# An antibody Fv against an EF-Tu-like domain: the strand face and its loops

The binder covers a patch of strands and adjoining loops on a translation elongation factor EFTu-like domain-containing protein from the unclassified Parcubacteria group. The patch mixes aromatic and small hydrophobic side chains with charged ones. All structures and effects on binding described here are computed, and none is measured in a laboratory.

Target sequence: MNHQAEFEIQDVFYIEGRGVVVAGKLLSGELKPGMGTEINGKTSGVKSIEVFNRKADALRAGESAGILLSDVKKEDVSRGTILSF

Starting Fv: VH: EVQLQESGPSLVKPSQTLSLTCSVTGDSSTFLYWSWIRKFPGNKLEYMGYIIFGIETGYHPSLKSRISITRDTSKNQYYLQLNSVTTEDTATYYCASEYGVVWGAGTTVTVSS VL: DIVLTQSPATLSVTPGDSVSLSCRASQSVSSYLHWYQQKSHESPRLLIKYASTLLSGIPSRFSGSGSGTDFTLSINSVETEDFGMYFCQQASTKHVTFGGGTKLEIK

Predicted complex (target, then binder):
């Protein structure tokens, strides 16, 4: 599987009514909604890319954001983890 | 349920630094960003700035040279520091959660000799 | 700075009247315009986000409309608890600004 983006988790949030958000920095590639990653053997998808007061259409290397993930629990992700998409 | 409470001095002398604390109780992981807003005499609101995810801040351009918003995750507290205050900084200061869904009660700060 | 001009500055009405409050932006803010209510000695309360999205728990007599530069907050059949200050806020950029407010008061 080609990795199109690598995202470093700096903090993890659970947002009531929305789900798990991993905050951090994109180290390489380009990240867009709909891209998938594997966490604990299960596929988790990017539901949205959260920035101040809006959702971004894409995240580019060097940029920071919160990534709303599908199908994951807060305890399944941790600070310092690099997610590959 | 998330609750916010501002604390700090009610009187600060000109040229000093104003330091305020926003203490958060409840599940603070419910919100993505936190803001400081102030209300001047005469009912004018000014958005001072925000901190999001604890990793990015944005400040009102007129305050950029003297404002700092920081977070202490271990204490569940957010801080406002405003340097070199003048009487024009006299206001009621609020901390607020994402979109102002939850606001603190506000703390009135007078800048006077 | 994106300047938000609210009009009228004061609106005096009798309970049961329907009203519209105007917010005009000096440049387009798209739909990144929010409305707040602040009663005397209380903190502001968010009513409407993104120009027209009513927050849960806010009475359906409140509604918002507009995009770009011209925005309206409407209150159908004003109730006594609605009197107070109303502020618009734009967050289309990281430099968030508020309007000067409209005071809704009893006639």
């Amino acid at each position: 599987m080609n990795h199109q983006a690598e995202f470093e988790i700096q903090d993890v949030f659970y947002i009531e009514g929305r789900g798990v958000v991993v905050a951090g920095k994109l180290l390489s590639g380009e990240l867009k909604p709909g891209m998938g990653t594997e966490i604990n053997g299960k596929t988790s998808g990017v539901k949205s890319i959260e920035v101040f007061n809006r959702k971004a259409d894409a995240l580019r290397a060097g940029e920071s954001a919160g990534i709303l993930l599908s199908d994951v629990k807060k305890e399944d992700v941790s600070r310092g983890t690099i997610l590959s998409f | 349920e998330v609750q916010l409470q501002e604390s700090g001095p009610s009187l600060v002398k000109p040229s000093q630094t104003l330091s305020l604390t926003c203490s958060v109780t409840g599940d603070s992981s419910t919100f993505l960003y936190w803001s400081w807003i102030r209300k001047f005499p005469g009912n004018k609101l000014e958005y001072m700035g925000y901190i999001i995810f604890g990793i990015e801040t944005g400040y009102h351009p007129s305050l950029k040279s003297r404002i700092s918003i920081t977070r202490d995750t271990s204490k569940n507290q957010y801080y406002l520091q405003l340097n070199s205050v003048t009487t024009e900084d006299t206001a009621t200061y609020y901390c607020a959660s994402e979109y102002g869904v939850v606001w603190g009660a506000g703390t009135t700060v007078t800048v006077s000799s | 700075d994106i300047v938000l001009t609210q009009s009228p500055a004061t609106l005096s009405v009798t309970p049961g009247d329907s009203v519209s409050l105007s917010c005009r932006a000096s440049q387009s803010v798209s739909s990144y315009l929010h409305w707040y209510q602040q009663k005397s000695h209380e903190s502001p309360r968010l009513l409407i986000k993104y120009a027209s999205t009513l927050l849960s728990g806010i009475p359906s007599r409140f509604s918002g409309s507009g995009s770009g530069t011209d925005f309206t907050l409407s209150i159908n059949s004003v109730e006594t608890e609605d009197f107070g200050m109303y502020f618009c806020q734009q967050a289309s950029t990281k430099h968030v600004t508020f309007g000067g407010g409209t005071k809704l008061e009893i006639k």

Numbering is sequential along each chain and follows no antibody scheme. At the start, the heavy chain lies across target F13, I15, V21, A23 and A65, the light chain meets target N53 and R54, and both touch target F52. Each design is built on the running best and compared with it.

## Around target F52 and the flanking charges

Design 1 makes heavy-chain T30S, Y33W and I52F. The threonine grazes target Y14, I15 and E16, while the tyrosine and isoleucine rest on target F52. The set is predicted to strengthen binding and becomes the running best. Heavy-chain W33 now reaches target N53 as well, and heavy-chain F52 spans target E50, V51, F52 and A65. The larger rings probably cover this surface more fully, though no single change can be credited.

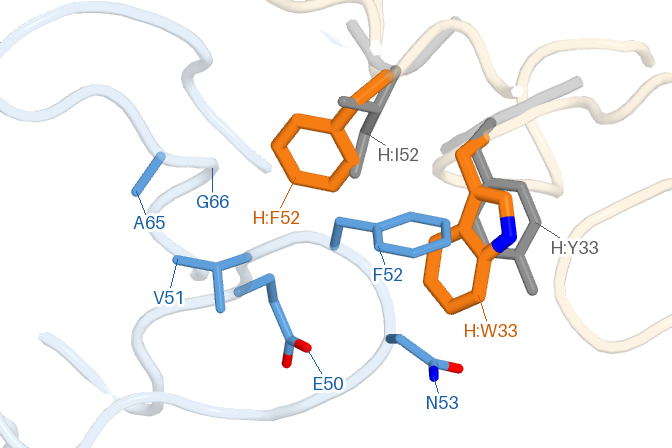
Heavy-chain I52F and Y33W beside target E50, V51, F52, N53 and A65, with old side chains in gray, new ones in orange and target residues in blue. These views use one predicted model apiece and draw its polar contacts as dashes; the text follows the consensus of the predictions, so the two can differ.

Design 2 combines heavy-chain L32I with light-chain Y32F and A91R. The leucine sits against target I15 and E50, the tyrosine against target R54, and the alanine's backbone hydrogen-bonds to target N53 and R54. Predicted binding is much weaker. No reliable pose emerges, so contacts cannot explain the loss, although an arginine near target R54 could bring crowding and repulsion.

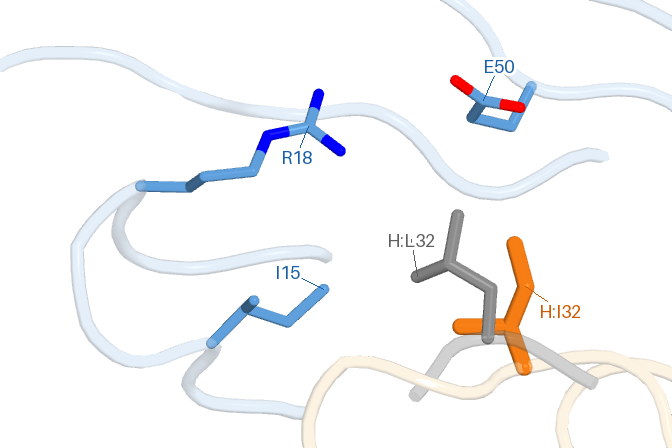
Heavy-chain L32I with target I15, R18 and E50.

Design 3 pairs heavy-chain D27S with light-chain S92D. The aspartate lies near the like-charged target E16, and the serine's backbone hydrogen-bonds to target R54. This pair is predicted to be beneficial and is carried forward. Heavy-chain S27 only brushes target E16, while light-chain D92 keeps the backbone bond and adds a salt bridge to target R54. Relieved repulsion, new attraction or both could account for the gain.

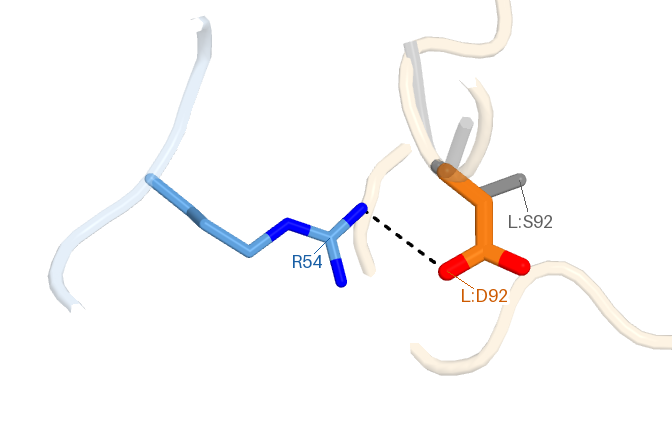
Light-chain S92D with target R54.

Design 4 tries heavy-chain Y50W, where the tyrosine lies against target F52. The change is predicted to be neutral and is set aside. Tryptophan touches the same residue, so its extra area apparently adds little.

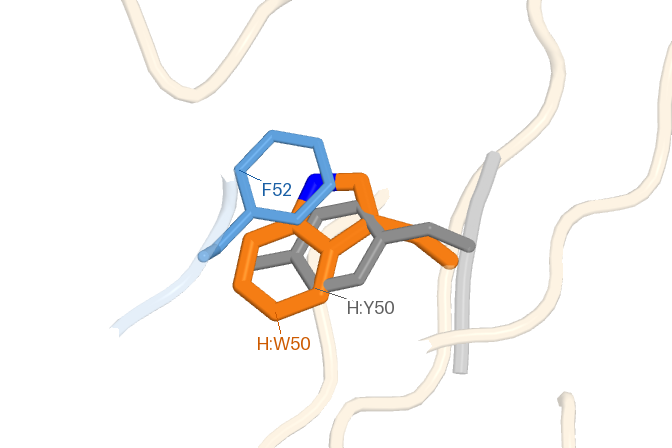
Heavy-chain Y50W with target F52.

## CDR-H3 and the loop at target N53

Design 5 brings together heavy-chain E98V and Y99D and light-chain T93K. The glutamate forms a salt bridge with target R18, the tyrosine leans on target N53, and the threonine skims target R54. The combination is predicted to weaken binding and is dropped. The pose shifts, with the valine against target F52 and N53 and the aspartate and lysine making only marginal contact. The new packing may not repay the lost salt bridge.

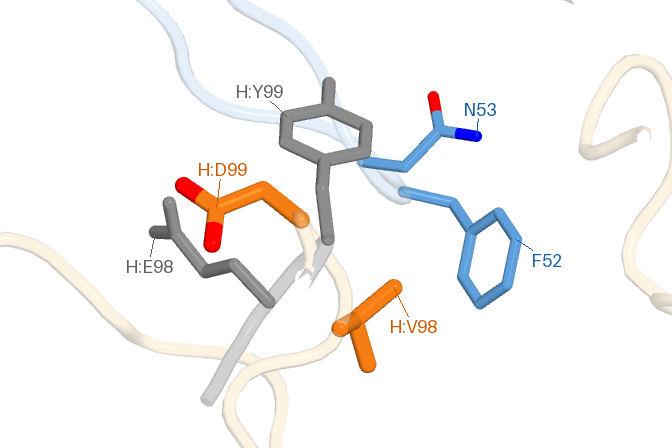
Heavy-chain E98V and Y99D with target F52 and N53, the old binder overlaid on the new pose.

Design 6 makes heavy-chain E98S and light-chain A91Y. The glutamate pairs with target R18, while the alanine nestles against target N53 and bonds through its backbone to target N53 and R54. The predicted effect is strongly deleterious. The serine finds no stable partner, the tyrosine touches target N53 without the backbone bonds, and heavy-chain F52 loses target V51 and F52. Both the missing charge and the added bulk may contribute.

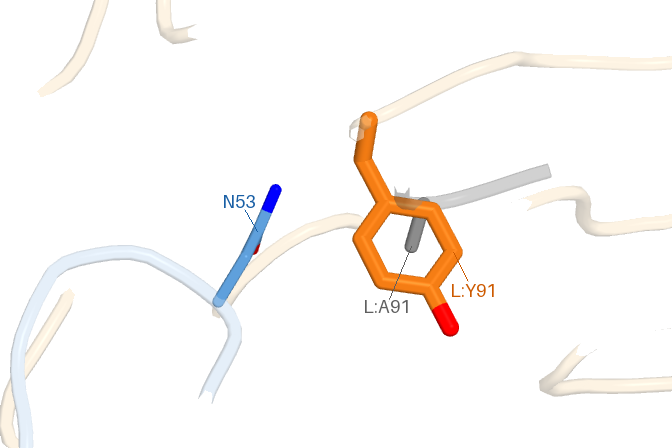
Light-chain A91Y with target N53.

## The strand face and its neighboring loops

Design 7 combines heavy-chain S29Q and F53P with light-chain Y50S. The serine grazes target E16, the phenylalanine covers target F13, V21, A23 and G66, and the tyrosine brushes target N53 and R54. Predicted binding is essentially unchanged, and the running best stands. The proline makes little contact and the new serine nothing lasting, but the glutamine gains a backbone-to-backbone hydrogen bond with target E16, and heavy-chain L32 reaches target V21. Gains and losses may cancel.

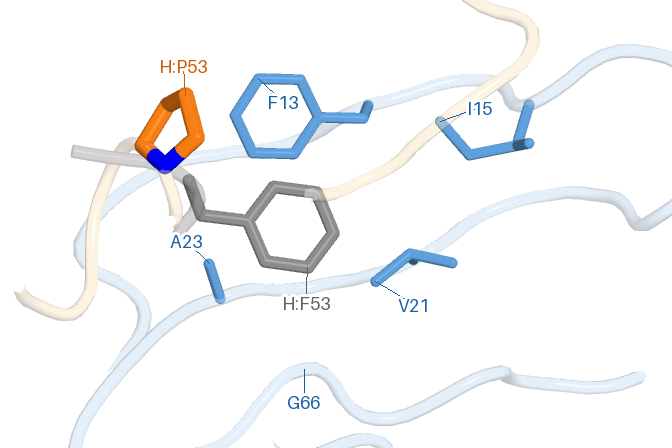
Heavy-chain F53P with target F13, I15, V21, A23 and G66.

Design 8 tests heavy-chain I55G, at an isoleucine that lies on target A23, S64 and A65. This single change is predicted to weaken binding sharply. Glycine holds no contact, and the backbone bond from light-chain A91 to target N53 also disappears. The isoleucine probably anchors CDR-H2 by covering these small side chains.

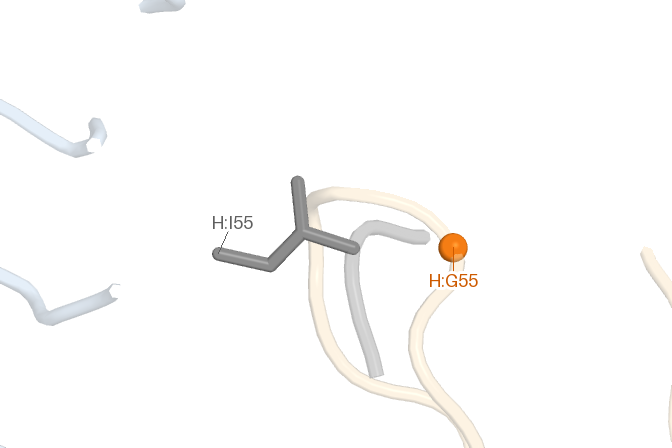
Heavy-chain I55G, with the old binder overlaid on the new pose and no target residue near enough to draw.

Design 9 makes heavy-chain S30N and W33Y and light-chain A91Y. The serine skims target I15, the tryptophan covers target F52 and N53, and the alanine has its backbone bonds to target N53 and R54. The set is predicted to be deleterious. The asparagine gains a hydrogen bond to the backbone of target Y14, but heavy-chain Y33 no longer reaches target N53, and light-chain Y91 loses the bond to target R54. As in design 6, heavy-chain F52 comes off target F52, suggesting that tyrosine at light-chain 91 disturbs nearby packing.

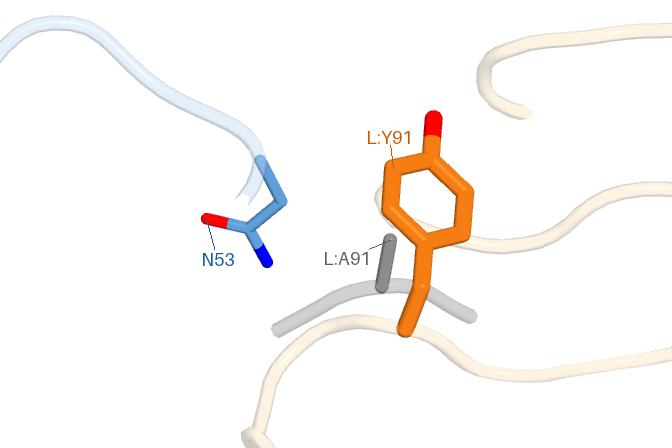
Light-chain A91Y with target N53.

Design 10 joins heavy-chain S29R and Y50I to light-chain A91W. The serine lightly touches target E16, the tyrosine rests on target F52, and the alanine bonds to target N53 and R54. A large loss of binding is predicted. The arginine lies against target E16 and both other new residues touch target F52, but the bond to target R54 goes, and light-chain V96 loses target F52. Bulk at light-chain 91 is again a suspect, though it is never tested alone.

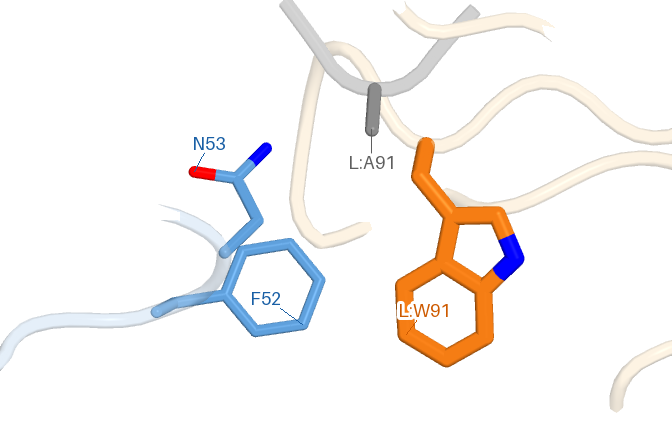
Light-chain A91W with target F52 and N53.

Design 11 introduces heavy-chain G54N, at a glycine with no lasting target contact. It is predicted to strengthen binding and becomes the running best. The asparagine hydrogen-bonds to target D11 and lies against target D11 and F13. An amide can donate a hydrogen bond to the acid without like-charge repulsion, which evidently outweighs losing the bond from light-chain A91 to target R54.

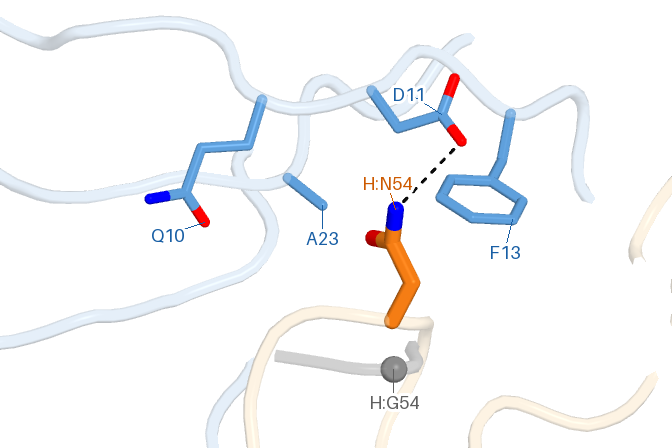
Heavy-chain G54N with target Q10, D11, F13 and A23.

Design 12 makes heavy-chain Y50I and I55P and light-chain Y32Q. The heavy-chain tyrosine touches target F52, the isoleucine covers target Q10, A23, S64 and A65, and the light-chain tyrosine lies along target R54. Binding is predicted to weaken greatly. The new isoleucine and glutamine keep their partners, the latter also bonding to the backbone of target K55, but the proline has no stable contact. The pose moves and CDR-H1 loses its hydrogen bonds to target E16, consistent with a lost anchor at heavy-chain 55.

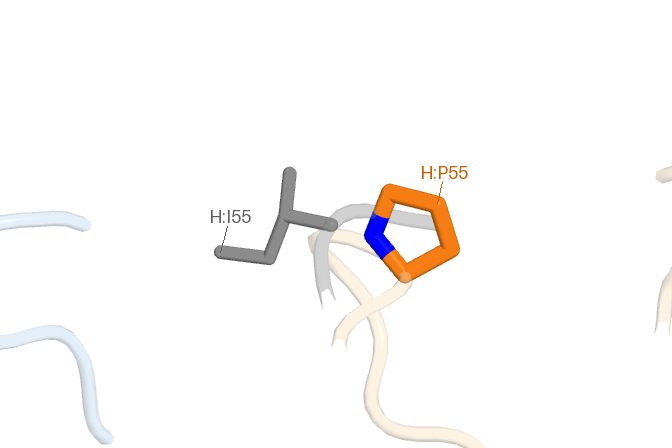
Heavy-chain I55P, with the old binder overlaid on the new pose and no target residue within drawing range.

Design 13 combines heavy-chain S27D, W33Y and I55G. The serine here hydrogen-bonds to target E16, the tryptophan rests on target F52 and N53, and the isoleucine covers the patch around target A23. These changes are predicted to be highly deleterious. The tyrosine adds hydrogen bonds to target N53, but the aspartate and glycine hold no contact, and the pose shifts. Given design 8, the glycine could be enough to explain the result.

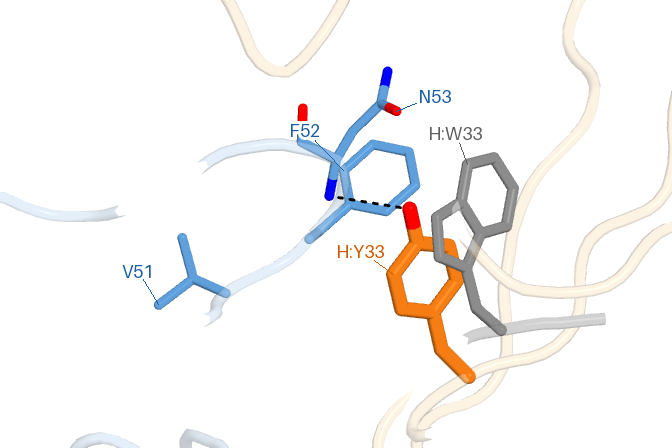
Heavy-chain W33Y with target V51, F52 and N53.

## Target N53, R54 and the surrounding interface

Design 14 tries light-chain D92N, where the aspartate has a backbone bond and a salt bridge to target R54. The prediction is neutral, so aspartate stays. Asparagine keeps the backbone bond and replaces the salt bridge with a hydrogen bond, suggesting that a polar partner suffices.

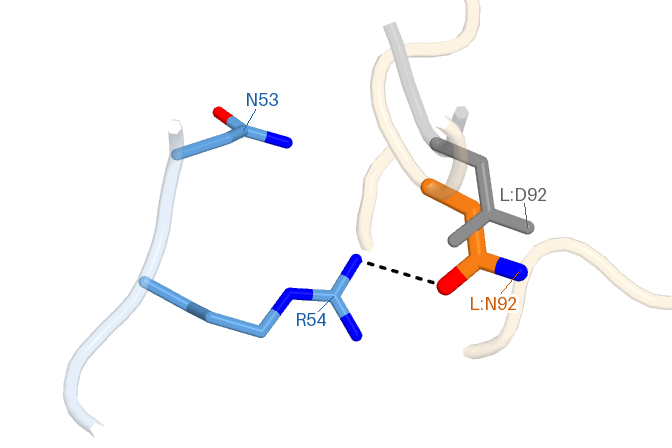
Light-chain D92N with target N53 and R54.

Design 15 tests heavy-chain Y99I, at a tyrosine that only grazes target N53 in the running best. Predicted binding hardly moves, and the change is not kept. Isoleucine makes the same faint contact, so the ring seems to contribute little in this setting.

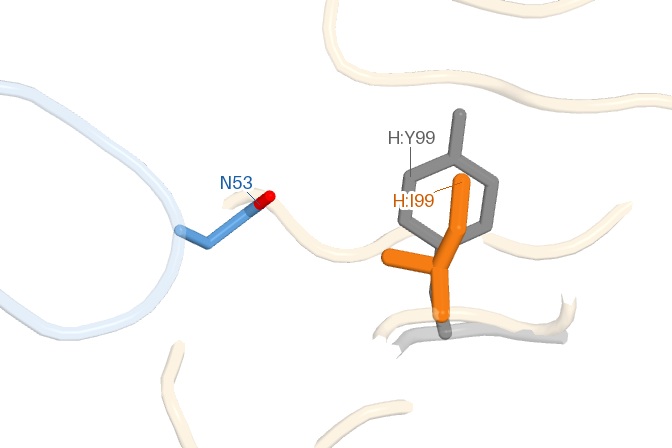
Heavy-chain Y99I with target N53.

Design 16 combines heavy-chain Y50W with light-chain Y50H and D92E. The heavy-chain tyrosine lies on target F52, the light-chain tyrosine skims target N53, and the aspartate pairs with target R54. Together they are predicted to be beneficial, giving a new running best. The tryptophan and glutamate preserve the old contacts, while the histidine hydrogen-bonds to the backbone of target N53. Heavy-chain Y99 and light-chain H34 also gain bonds to target N53, and heavy-chain E98 regains its salt bridge with target R18. Since heavy-chain Y50W alone is neutral, this polar network is a plausible but unisolated cause.

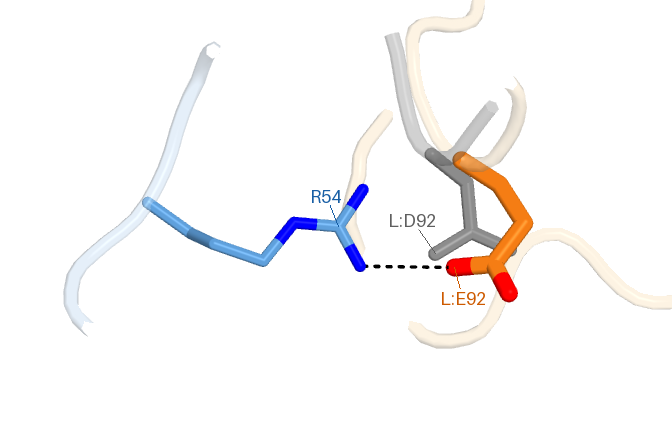
Light-chain D92E with target R54, the old binder overlaid on the new pose.

Design 17 makes heavy-chain I55S and E98F and light-chain Y32L. The isoleucine covers target Q10, A23, G24, S64 and A65, the glutamate pairs with target R18, and the tyrosine flanks target R54. The set is predicted to weaken binding severely. The leucine still touches target R54, but the serine and phenylalanine have no steady partners, and the pose shifts. Losing both the hydrophobic anchor and the salt bridge is the likely cost.

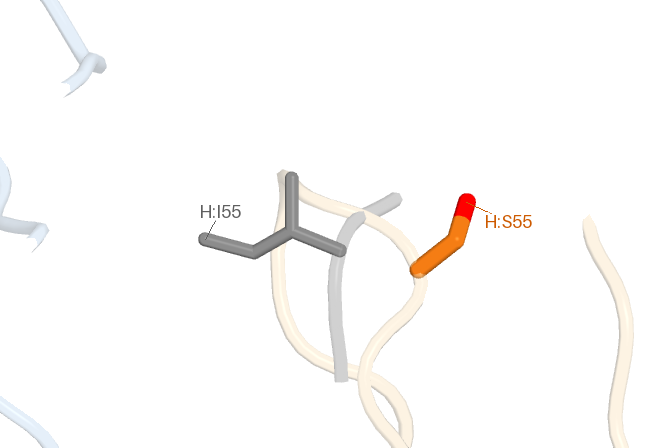
Heavy-chain I55S, with the old binder overlaid on the new pose and no target residue close enough to show.

Design 18 brings in heavy-chain S29Q and W50R and light-chain Y32I. The serine brushes target Y14, I15 and E16, the tryptophan rests on target F52, and the tyrosine on target R54. Much weaker binding is predicted. The glutamine bonds backbone to backbone with target E16 and the arginine touches target F52, but the isoleucine leaves target R54. Heavy-chain Y99 and light-chain H34 lose their bonds to target N53, and the salt bridge to target R18 breaks. The replaced rings may help hold that network in place.

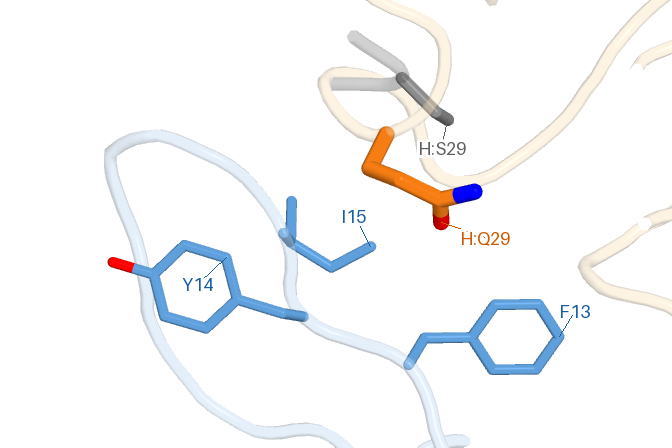
Heavy-chain S29Q with target F13, Y14 and I15.

## The assembled interface

Design 16 is the best overall, with a confidently modelled interface and much stronger predicted binding than the start. It carries heavy-chain D27S, T30S, Y33W, Y50W, I52F and G54N, and light-chain Y50H and S92E.

Final Fv: VH: EVQLQESGPSLVKPSQTLSLTCSVTGSSSSFLWWSWIRKFPGNKLEYMGWIFFNIETGYHPSLKSRISITRDTSKNQYYLQLNSVTTEDTATYYCASEYGVVWGAGTTVTVSS VL: DIVLTQSPATLSVTPGDSVSLSCRASQSVSSYLHWYQQKSHESPRLLIKHASTLLSGIPSRFSGSGSGTDFTLSINSVETEDFGMYFCQQAETKHVTFGGGTKLEIK

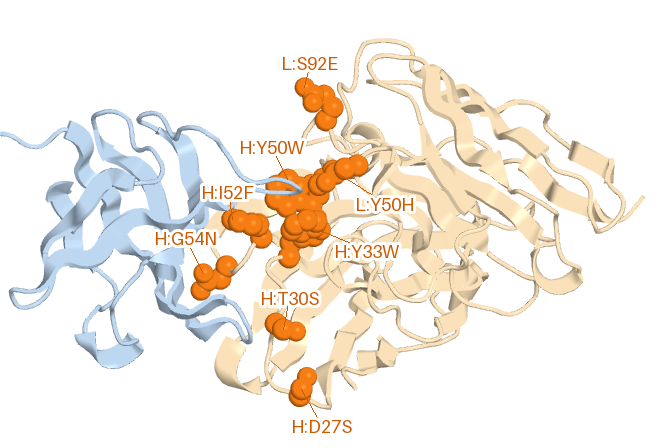
The whole final complex, with the target in pale blue, the binder in pale orange and side chains that differ from the start as orange spheres.

On the strand face, the predictions favor isoleucine at heavy-chain 55 over target A23 and A65, and asparagine at heavy-chain 54 facing target D11, both supported by single changes. Heavy-chain L32 and F53 cover the area around target I15, though proline is tolerated at 53 in one combination. Around target F52, the favored side chains are aromatic: tryptophan at heavy-chain 33, phenylalanine at 52, and tyrosine or tryptophan at 50.

For the polar residues, the predictions favor hydrogen-bond partners for target N53, such as light-chain H34 and H50, an acid or amide at light-chain 92 for target R54, and heavy-chain E98 for target R18. They argue most clearly against glycine at heavy-chain 55, with proline and serine also faring badly in combination. On evidence from combined changes only, they also disfavor enlarging light-chain A91, replacing light-chain Y32 or heavy-chain E98, and placing an acid at heavy-chain 27 beside target E16.